The target is a ketosteroid isomerase-like protein from Armatimonas: MRTTLLFCAALVAPAPVFAQQAPAQKTPTRAEAIAATNEADTKRIDAMVKGDLAALETIFTKDLTYTHSSGKSDTKESLLEAMKTGATKYLAVTLSEKKHQVYGNTVIVTGLTEVKVKAGENEVAFKARFTEVWTRQKGEWRFAAWQTTRLPEAK

The starting design is a minibinder of 94 residues: QDELTREEEEEARRTIAEAERILRDTRSSSPLMQKALRQIRDALRRVQELIARGAPADEIRAQVEKLKMAIYGFQSYRRIMGDDDEEARRRRRQ

Folding the sequences together gives this model.
């Protein structure tokens, strides 16, 4: 039971007095984390499709693991280099059926992705189930992990 | 300027060797993989032709870059899509 003797107990200020006196960063609410990571994910996808390497440098964690349906993984550096050289060019990426698991400063997102990508001169398109991880570092949500399981082609 | 540096010559040799290894070692019935292999083969032929006729270093540098890009495209495709299922099926029967 919280005491509403704010003026007597606190020597200070309004409801919630303790929150105003606690300058410490508080963990985002579930709703805040979902909204922020969805916005960040939109920016990540836009940057990947545009090949905006500077934006991706800030969005990706230093230790990103980006695992393709083949079972092969890229680091932050190798993924960015593939885009820089034009070896990999994302043409379109959509996410749907998103579900969020929020654990303080970490959000796990699962769902369905549809990808159109150019590998060298070859375009490929596929659907996959995805898992991605966002982590909050120094007040910024950053992209830490990605993994897909490719779905069979619909006929 | 007019000649490849030692570093550039060594890089060209490594790039050619990698292309040759890919062409020797890759088997695929996939039309997209076959296209990627053709792109490597064509670029490799051009590099080797330029070297053989003593082409200017700038031309050789440019064509080595095209060969590197063909290799990168092939590696990107395999990294994203994986190996040909035909070879995997053969290995499982053994």
């Amino acid at each position: 039971m919280r005491t509403t003797l704010l003026f007597c107990a606190a020597l200070v200020a309004p409801a919630p007095v303790f929150a105003q006196q606690a300058p410490a960063q508080k963990t985002p609410t579930r709703a805040e984390a979902i909204a922020a990571t969805n916005e960040a994910d939109t920016k990540r996808i836009d940057a990947m499709v545009k090949g905006d390497l500077a934006a991706l440098e800030t969005i990706f964690t230093k230790d990103l693991t980006y695992t393709h349906s083949s079972g092969k993984s890229d680091t932050k550096e190798s993924l960015l280099e593939a885009m820089k050289t034009g070896a990999t060019k994302y043409l379109a990426v959509t996410l749907s059926e998103k579900k969020h698991q929020v654990y303080g400063n970490t959000v796990i997102v699962t769902g369905l992705t549809e990808v159109k990508v150019k590998a060298g001169e070859n375009e490929v398109a596929f659907k996959a189930r995805f898992t991605e991880v966002w982590t909050r570092q120094k007040g910024e949500w950053r992209f830490a992990a990605w993994q897909t399981t490719r779905l069979p082609e619909a006929k | 300027q007019d000649e490849l540096t030692r570093e550039e010559e060594e890089e060209a040799r490594r790039t050619i060797a990698e292309a040759e290894r890919i062409l020797r070692d890759t088997r695929s019935s996939s039309p997209l993989m076959q296209k990627a292999l053709r792109q490597i083969r064509d670029a490799l032929r051009r590099v080797q032709e330029l070297i053989a006729r003593g082409a200017p270093a700038d031309e050789i540098r440019a064509q080595v870059e095209k060969l590197k890009m063909a290799i990168y495209g092939f590696q990107s495709y395999r990294r994203i899509m994986g190996d040909d299922d035909e070879e995997a099926r053969r290995r499982r029967r053994q």

The site is built mostly from strands and loops of the target. One stretch runs from H68 to D74, another from T85 to T88, and a third from V117 to F126, with R150 contributed by a further strand. All structures and binding effects described here are computed predictions, and none is an experimental measurement.

The starting binder meets this surface with helix 3. Its Y72 rests against target A87, while its S76 touches target A87 and A119 and hydrogen bonds to T88 and the backbone of A87. Binder Y77 lies against target V124. Binder R79 forms a salt bridge with target D74 and a hydrogen bond from its own backbone to target S70. Binder I80 contacts target V117 and F126, and binder M81 lies across target V124, F126 and R150, with its backbone hydrogen bonded to R150. Each step changes the current lead, meaning the best design so far, and is judged against it.

Step 1 is M69L, which in terms of predicted binding leaves the binder about on par with the starting design. The methionine, in helix 3, only grazes target G86, and the leucine makes no lasting contact. Little is given up and nothing is gained, so the starting design remains the current lead.

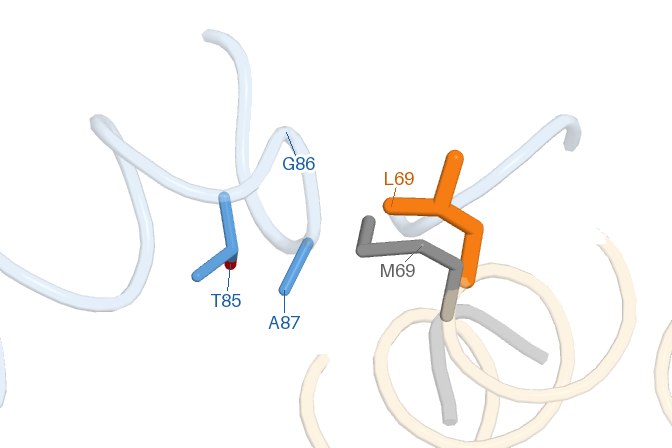
Binder change M69L near target T85, G86 and A87, with the old side chain in gray, the new one in orange and target residues in blue. Throughout, dashed lines are the polar contacts of just the one model drawn; only those that persist from model to model count as bonds in the text.

Step 2 combines M69N and M81Y, and this variant of the current lead is predicted to be a far weaker binder. No reliable bound arrangement emerges, so there are no new contacts to inspect. Binder M81 has much more to lose than M69, given its contacts with target V124, F126 and R150, and a rigid tyrosine ring may not fit where flexible methionine does. The two changes are not separated, however, and both are dropped.

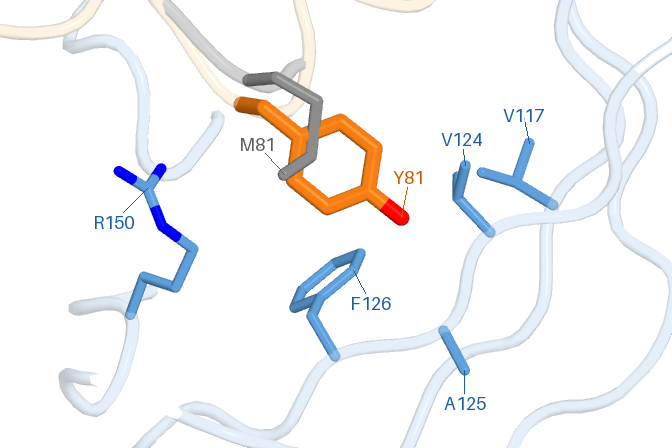
Binder change M81Y with target V117, V124, F126 and R150.

Step 3 applies E8D and L32M, and binding is predicted to be enhanced. Binder position 8, in helix 1, has no stable contact with the target as either acid. In helix 2, L32 only brushes target V124, whereas M32 settles against target N122. The longer, unbranched side chain offers a plausible explanation, although neither change is tested alone. Both are carried forward in the new lead.

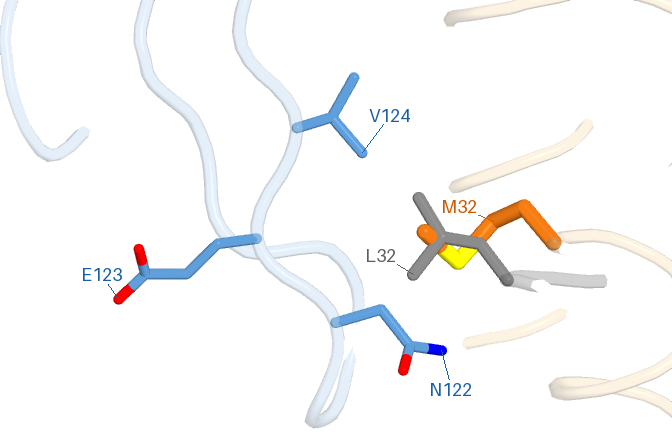
Binder change L32M beside target N122, E123 and V124.

Step 4, G73L: a much worse binder in the prediction. Binder G73 sits in helix 3, just touching target A119 and G120, and with leucine there the complex can no longer be placed with confidence. A glycine with little contact can still matter, because the absence of a side chain lets two backbones approach closely. Leucine probably takes up room that the target needs, and the current lead keeps G73.

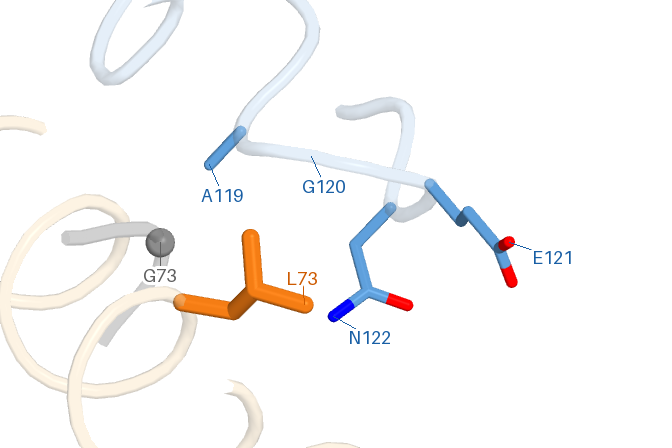
Binder change G73L with target A119, G120, E121 and N122.

In step 5, the variant with R78T and R79L shows essentially unchanged predicted binding. Binder T78 keeps the faint contact of R78 with target S70 and also skims K72. In the current lead, binder R79 lies along target K72 and D74, with a salt bridge to D74 and a hydrogen bond to the backbone of S73. Leucine gives up those polar bonds, rests on target H68 and K72, and retains the backbone hydrogen bond to S70. Binder E86 also gains a salt bridge with target K72. The gains and losses appear to cancel, and neither change is kept.

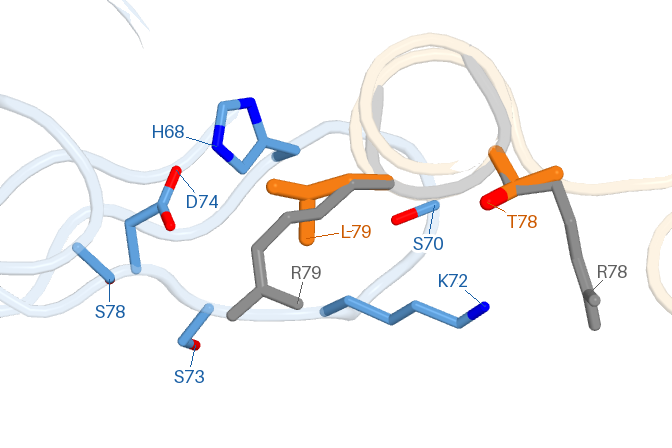
Binder changes R78T and R79L with target H68, S70, K72, S73 and D74.

Step 6 is M81R, and according to the prediction this variant binds far worse than the current lead. The arginine still touches target V124 and keeps the backbone hydrogen bond to R150, but it loses the packing against F126 and R150. It also brings a positive charge close to that target arginine. Lost nonpolar contact and charge repulsion probably add together, and M81 stays.

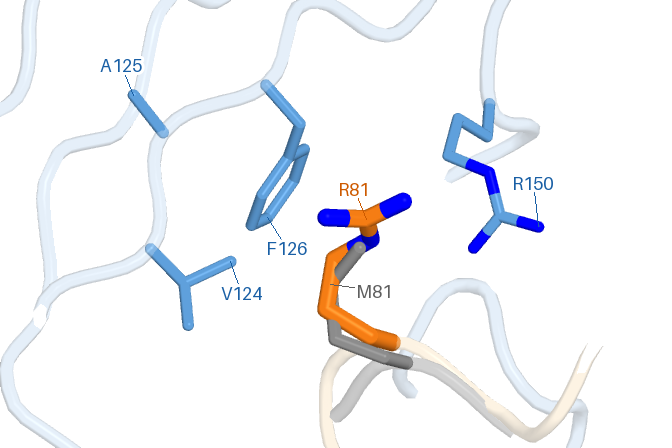
Binder change M81R with target V124, A125, F126 and R150.

Step 7 is I80H, which is expected to make the binder inferior to the current lead. Here binder I80 nestles among target H68, V117 and F126. Histidine keeps V117 and F126, exchanges H68 for target Y90, and adds a hydrogen bond to target T88. Other contacts shift as well. Binder Y72 moves from target A87 to G86, while binder Q75 and the backbone of S76 gain contacts with A87. Binder Q39 loses its hydrogen bond to target N122, and binder M69 leaves target G86. The new hydrogen bonds apparently do not repay putting a polar ring in a largely nonpolar spot, so the change is discarded.

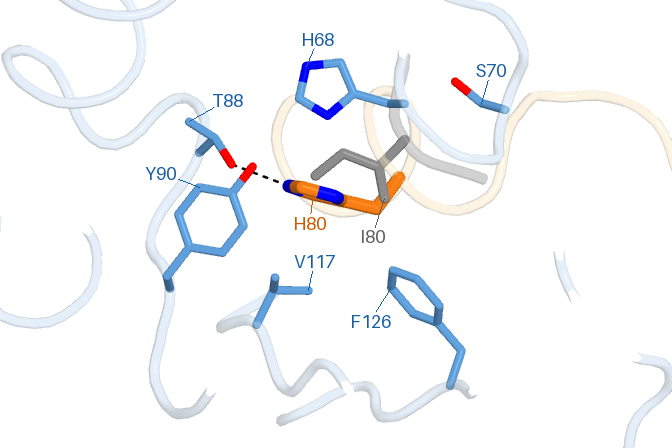
Binder change I80H among target H68, T88, Y90, V117 and F126.

Step 8 is I80N, a variant modelled as a far weaker binder than the current lead. It yields no dependable bound structure. Asparagine is small and polar, and would be a poor substitute for isoleucine against target V117 and F126. Together with the histidine result, this suggests that position 80 needs hydrophobic bulk. The current lead retains I80.

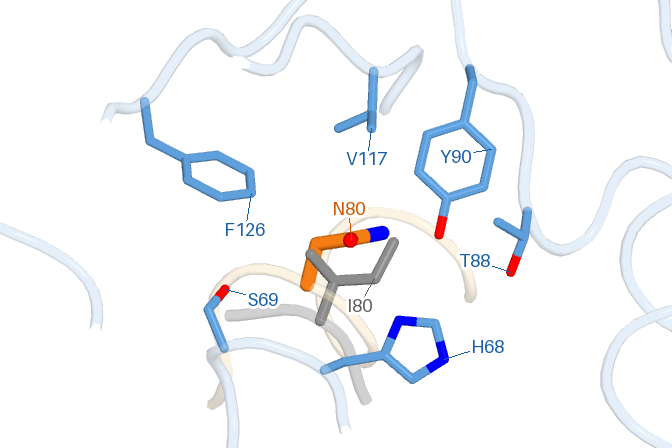
Binder change I80N among target H68, T88, Y90, V117 and F126.

With R78K applied in step 9, predicted binding is maintained. Both side chains are positive, and both make only glancing contact from helix 3 to target S70. A conservative exchange at the rim of an interface often does little, and the current lead stays as it is.

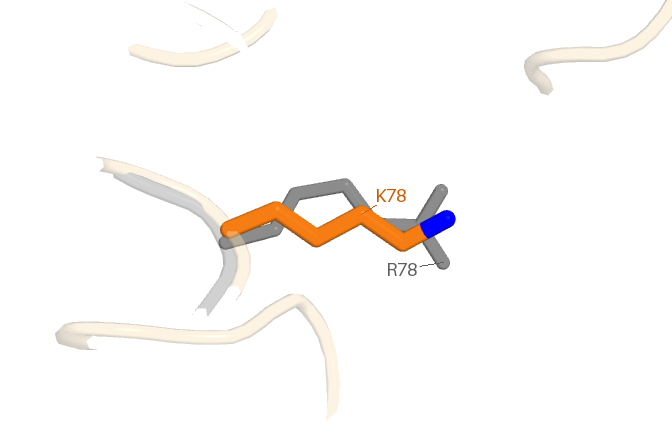
Binder change R78K, with no target residue near enough to be drawn.

Step 10, R79M: a better binder, as computed. Methionine loses the salt bridge to target D74 and the hydrogen bond to the backbone of S73. Yet it still lies along target K72 and D74, adds contact with H68, and preserves the backbone hydrogen bond to S70. A salt bridge near the surface can be worth little, since both charges must shed some water to form it. Leucine in step 5, paired with R78T, reaches H68 but not D74, so methionine may benefit from being long as well as nonpolar. R79M joins the lead.

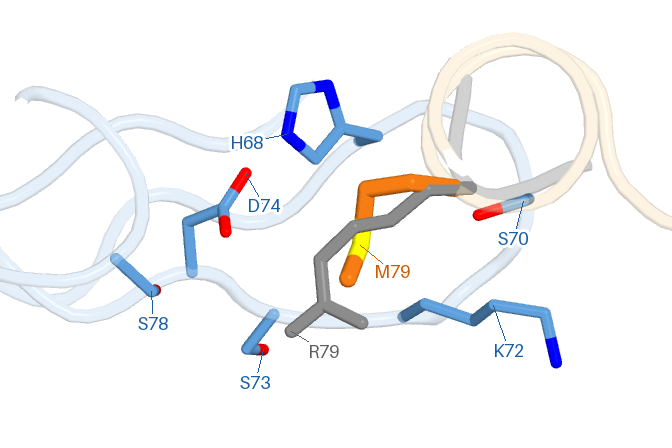
Binder change R79M with target H68, S70, K72, S73 and D74.

In step 11, the A36I variant shows improved binding in the model. Both alanine and isoleucine at this helix 2 position only skim target N122, and binder K35 actually loses its contact with that residue. The contacts do not explain the gain. The larger side chain might alter how the binder's helices sit together, but that is conjecture. A36I is carried forward.

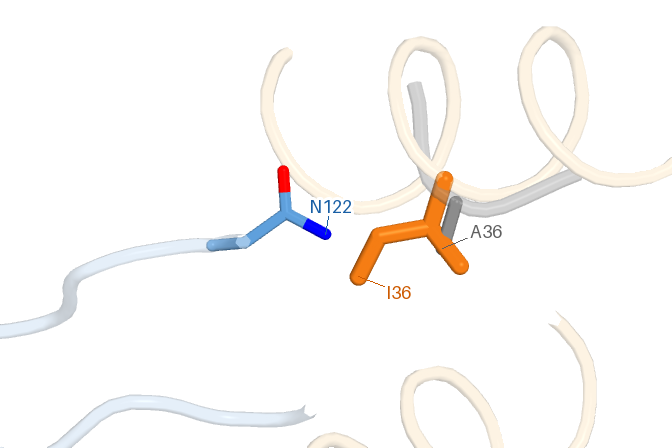
Binder change A36I beside target N122.

Step 12 pairs F74L with R78I, and the prediction has this variant binding about as well as the current lead. Binder position 74, although in helix 3, holds no consistent target contact before or after. Binder R78 now sits near the like charge of target K72, and isoleucine replaces that encounter with packing against the lysine. Binder I80 also gains a hydrogen bond between its backbone and that of target S70. These look like favorable adjustments, but the pair brings no net benefit and is not adopted.

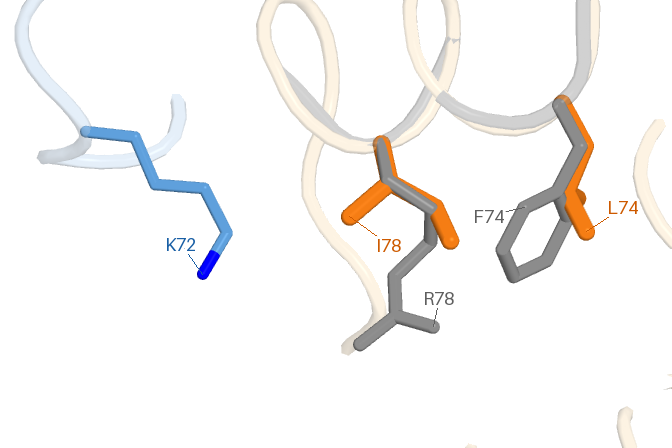
Binder changes F74L and R78I with target K72.

Step 13 brings G73D and I80S, which in terms of predicted binding make the design far inferior to the current lead. The binder docks in a different arrangement. Its residue 73 leaves target A119 and G120 to touch S70 and form a salt bridge with R150, while its residue 80 leaves target V117 and F126 for K72. The new salt bridge therefore belongs to a displaced interface. Either crowding at 73 or the loss of hydrophobic bulk at 80 could be responsible, and both changes are rejected.

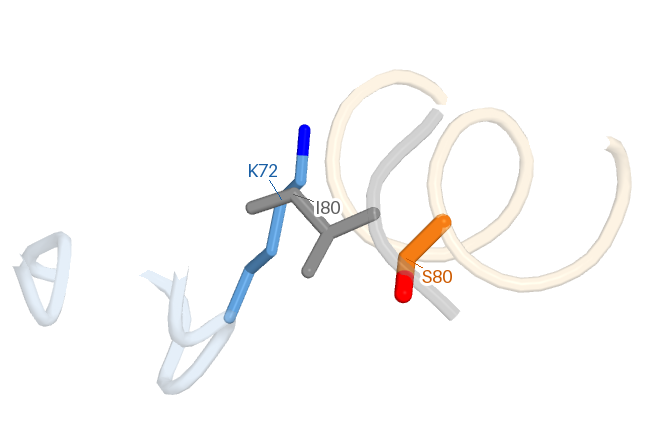
Binder change I80S near target K72, with the old binder laid onto the new pose.

Step 14 returns to M69L, which as a variant of the current lead is predicted to be about equally effective. In this background binder M69 rests against target G86, and leucine contacts target E121 instead. One contact seems to substitute for the other. As in step 1, the position tolerates either nonpolar residue, and methionine stays.

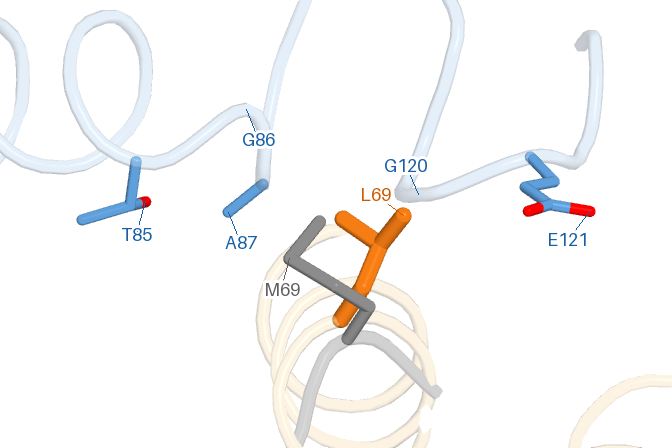
Binder change M69L with target T85, G86, A87, G120 and E121.

With M81D applied in step 15, binding is expected to be reduced. Aspartate keeps contact with target V124 and forms a salt bridge with R150, but gives up the packing against F126 and R150 and the backbone hydrogen bond. The setback is smaller than that of arginine in step 6, which fits the more suitable charge. Still, both charged residues lose target F126 and both fare worse, suggesting that nonpolar coverage matters more here than charge matching. The change is not kept.

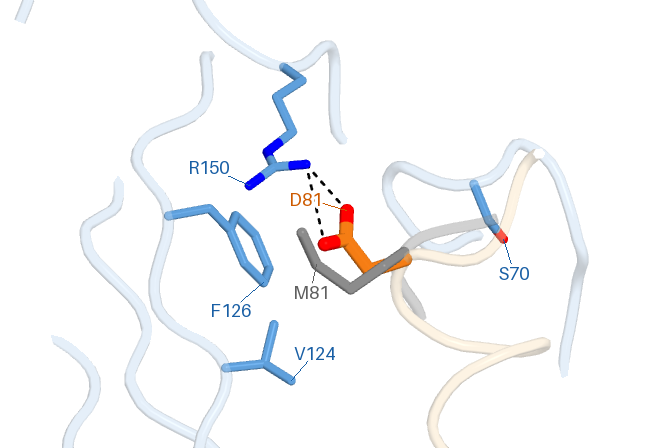
Binder change M81D with target S70, V124, F126 and R150.

Step 16, Q39T with G73S: a much worse binder by prediction. In helix 2, the shorter threonine loses the hydrogen bond that Q39 makes to target N122. Binder S73 gains one to the backbone of target E121, where glycine only brushes A119 and G120. Even a small side chain may be unwelcome at 73, in keeping with steps 4 and 13, but the lost glutamine bond could also account for the result. The current lead keeps both original residues.

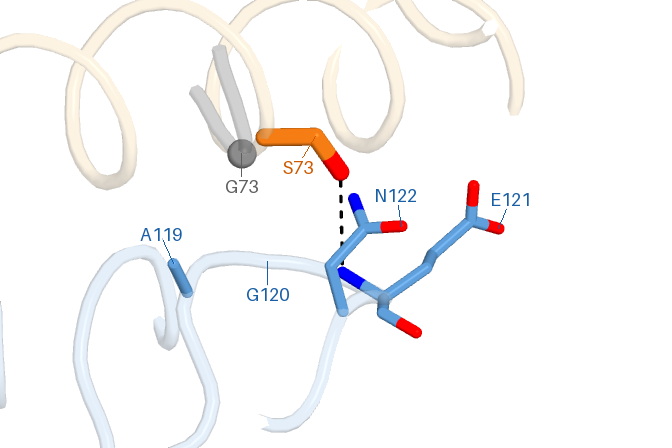
Binder change G73S with target A119, G120, E121 and N122.

In step 17, the R27H variant shows about the same computed binding as the current lead. This binder loop position has no persistent target contact with either side chain. The backbone hydrogen bond between binder I80 and target S70 appears again, as in step 12, and again comes without a clear gain. R27H is left out.

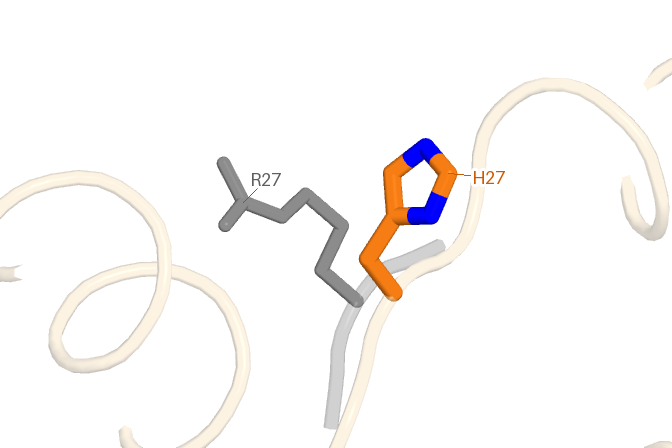
Binder change R27H, with no target residue near enough to be drawn.

The best design overall carries E8D, L32M, A36I and R79M. It is predicted to bind far better than the starting design, and its interface is modelled with confidence.

Its sequence is: QDELTREDEEEARRTIAEAERILRDTRSSSPMMQKILRQIRDALRRVQELIARGAPADEIRAQVEKLKMAIYGFQSYRMIMGDDDEEARRRRRQ

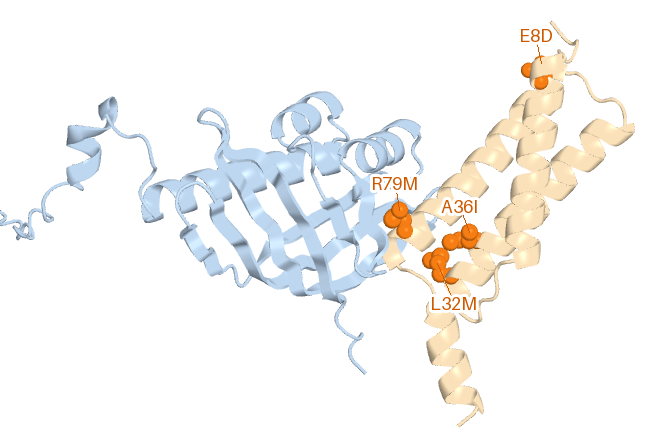
The whole final complex, with the target in pale blue, the binder in pale orange and the side chains changed by E8D, L32M, A36I and R79M as orange spheres.

For this target, the predictions favor a run of hydrophobic side chains on binder helix 3. Position 79 does best with a long, flexible methionine across target H68, K72 and D74. Position 80 prefers isoleucine against target V117 and F126, and position 81 methionine over target V124, F126 and R150. Backbone hydrogen bonds to target S70 and R150 accompany this packing. Glycine is favored at binder position 73, facing target A119 and G120. Binder Y72, S76 and Y77 also contact the target in both the starting and final designs, although no step tests them.

On helix 2, the predictions favor isoleucine over alanine at 36. The best design also has M32 and Q39 against target N122, though neither contribution is isolated. Binder positions 27, 69, 74 and 78 accept at least some substitutions with little predicted effect. The things to avoid are a side chain at 73, especially a bulky one, polar residues at 80, and charge at 81, above all a positive charge beside target R150. In these models, a new hydrogen bond or salt bridge does not make up for giving up the hydrophobic side chains that cover target F126.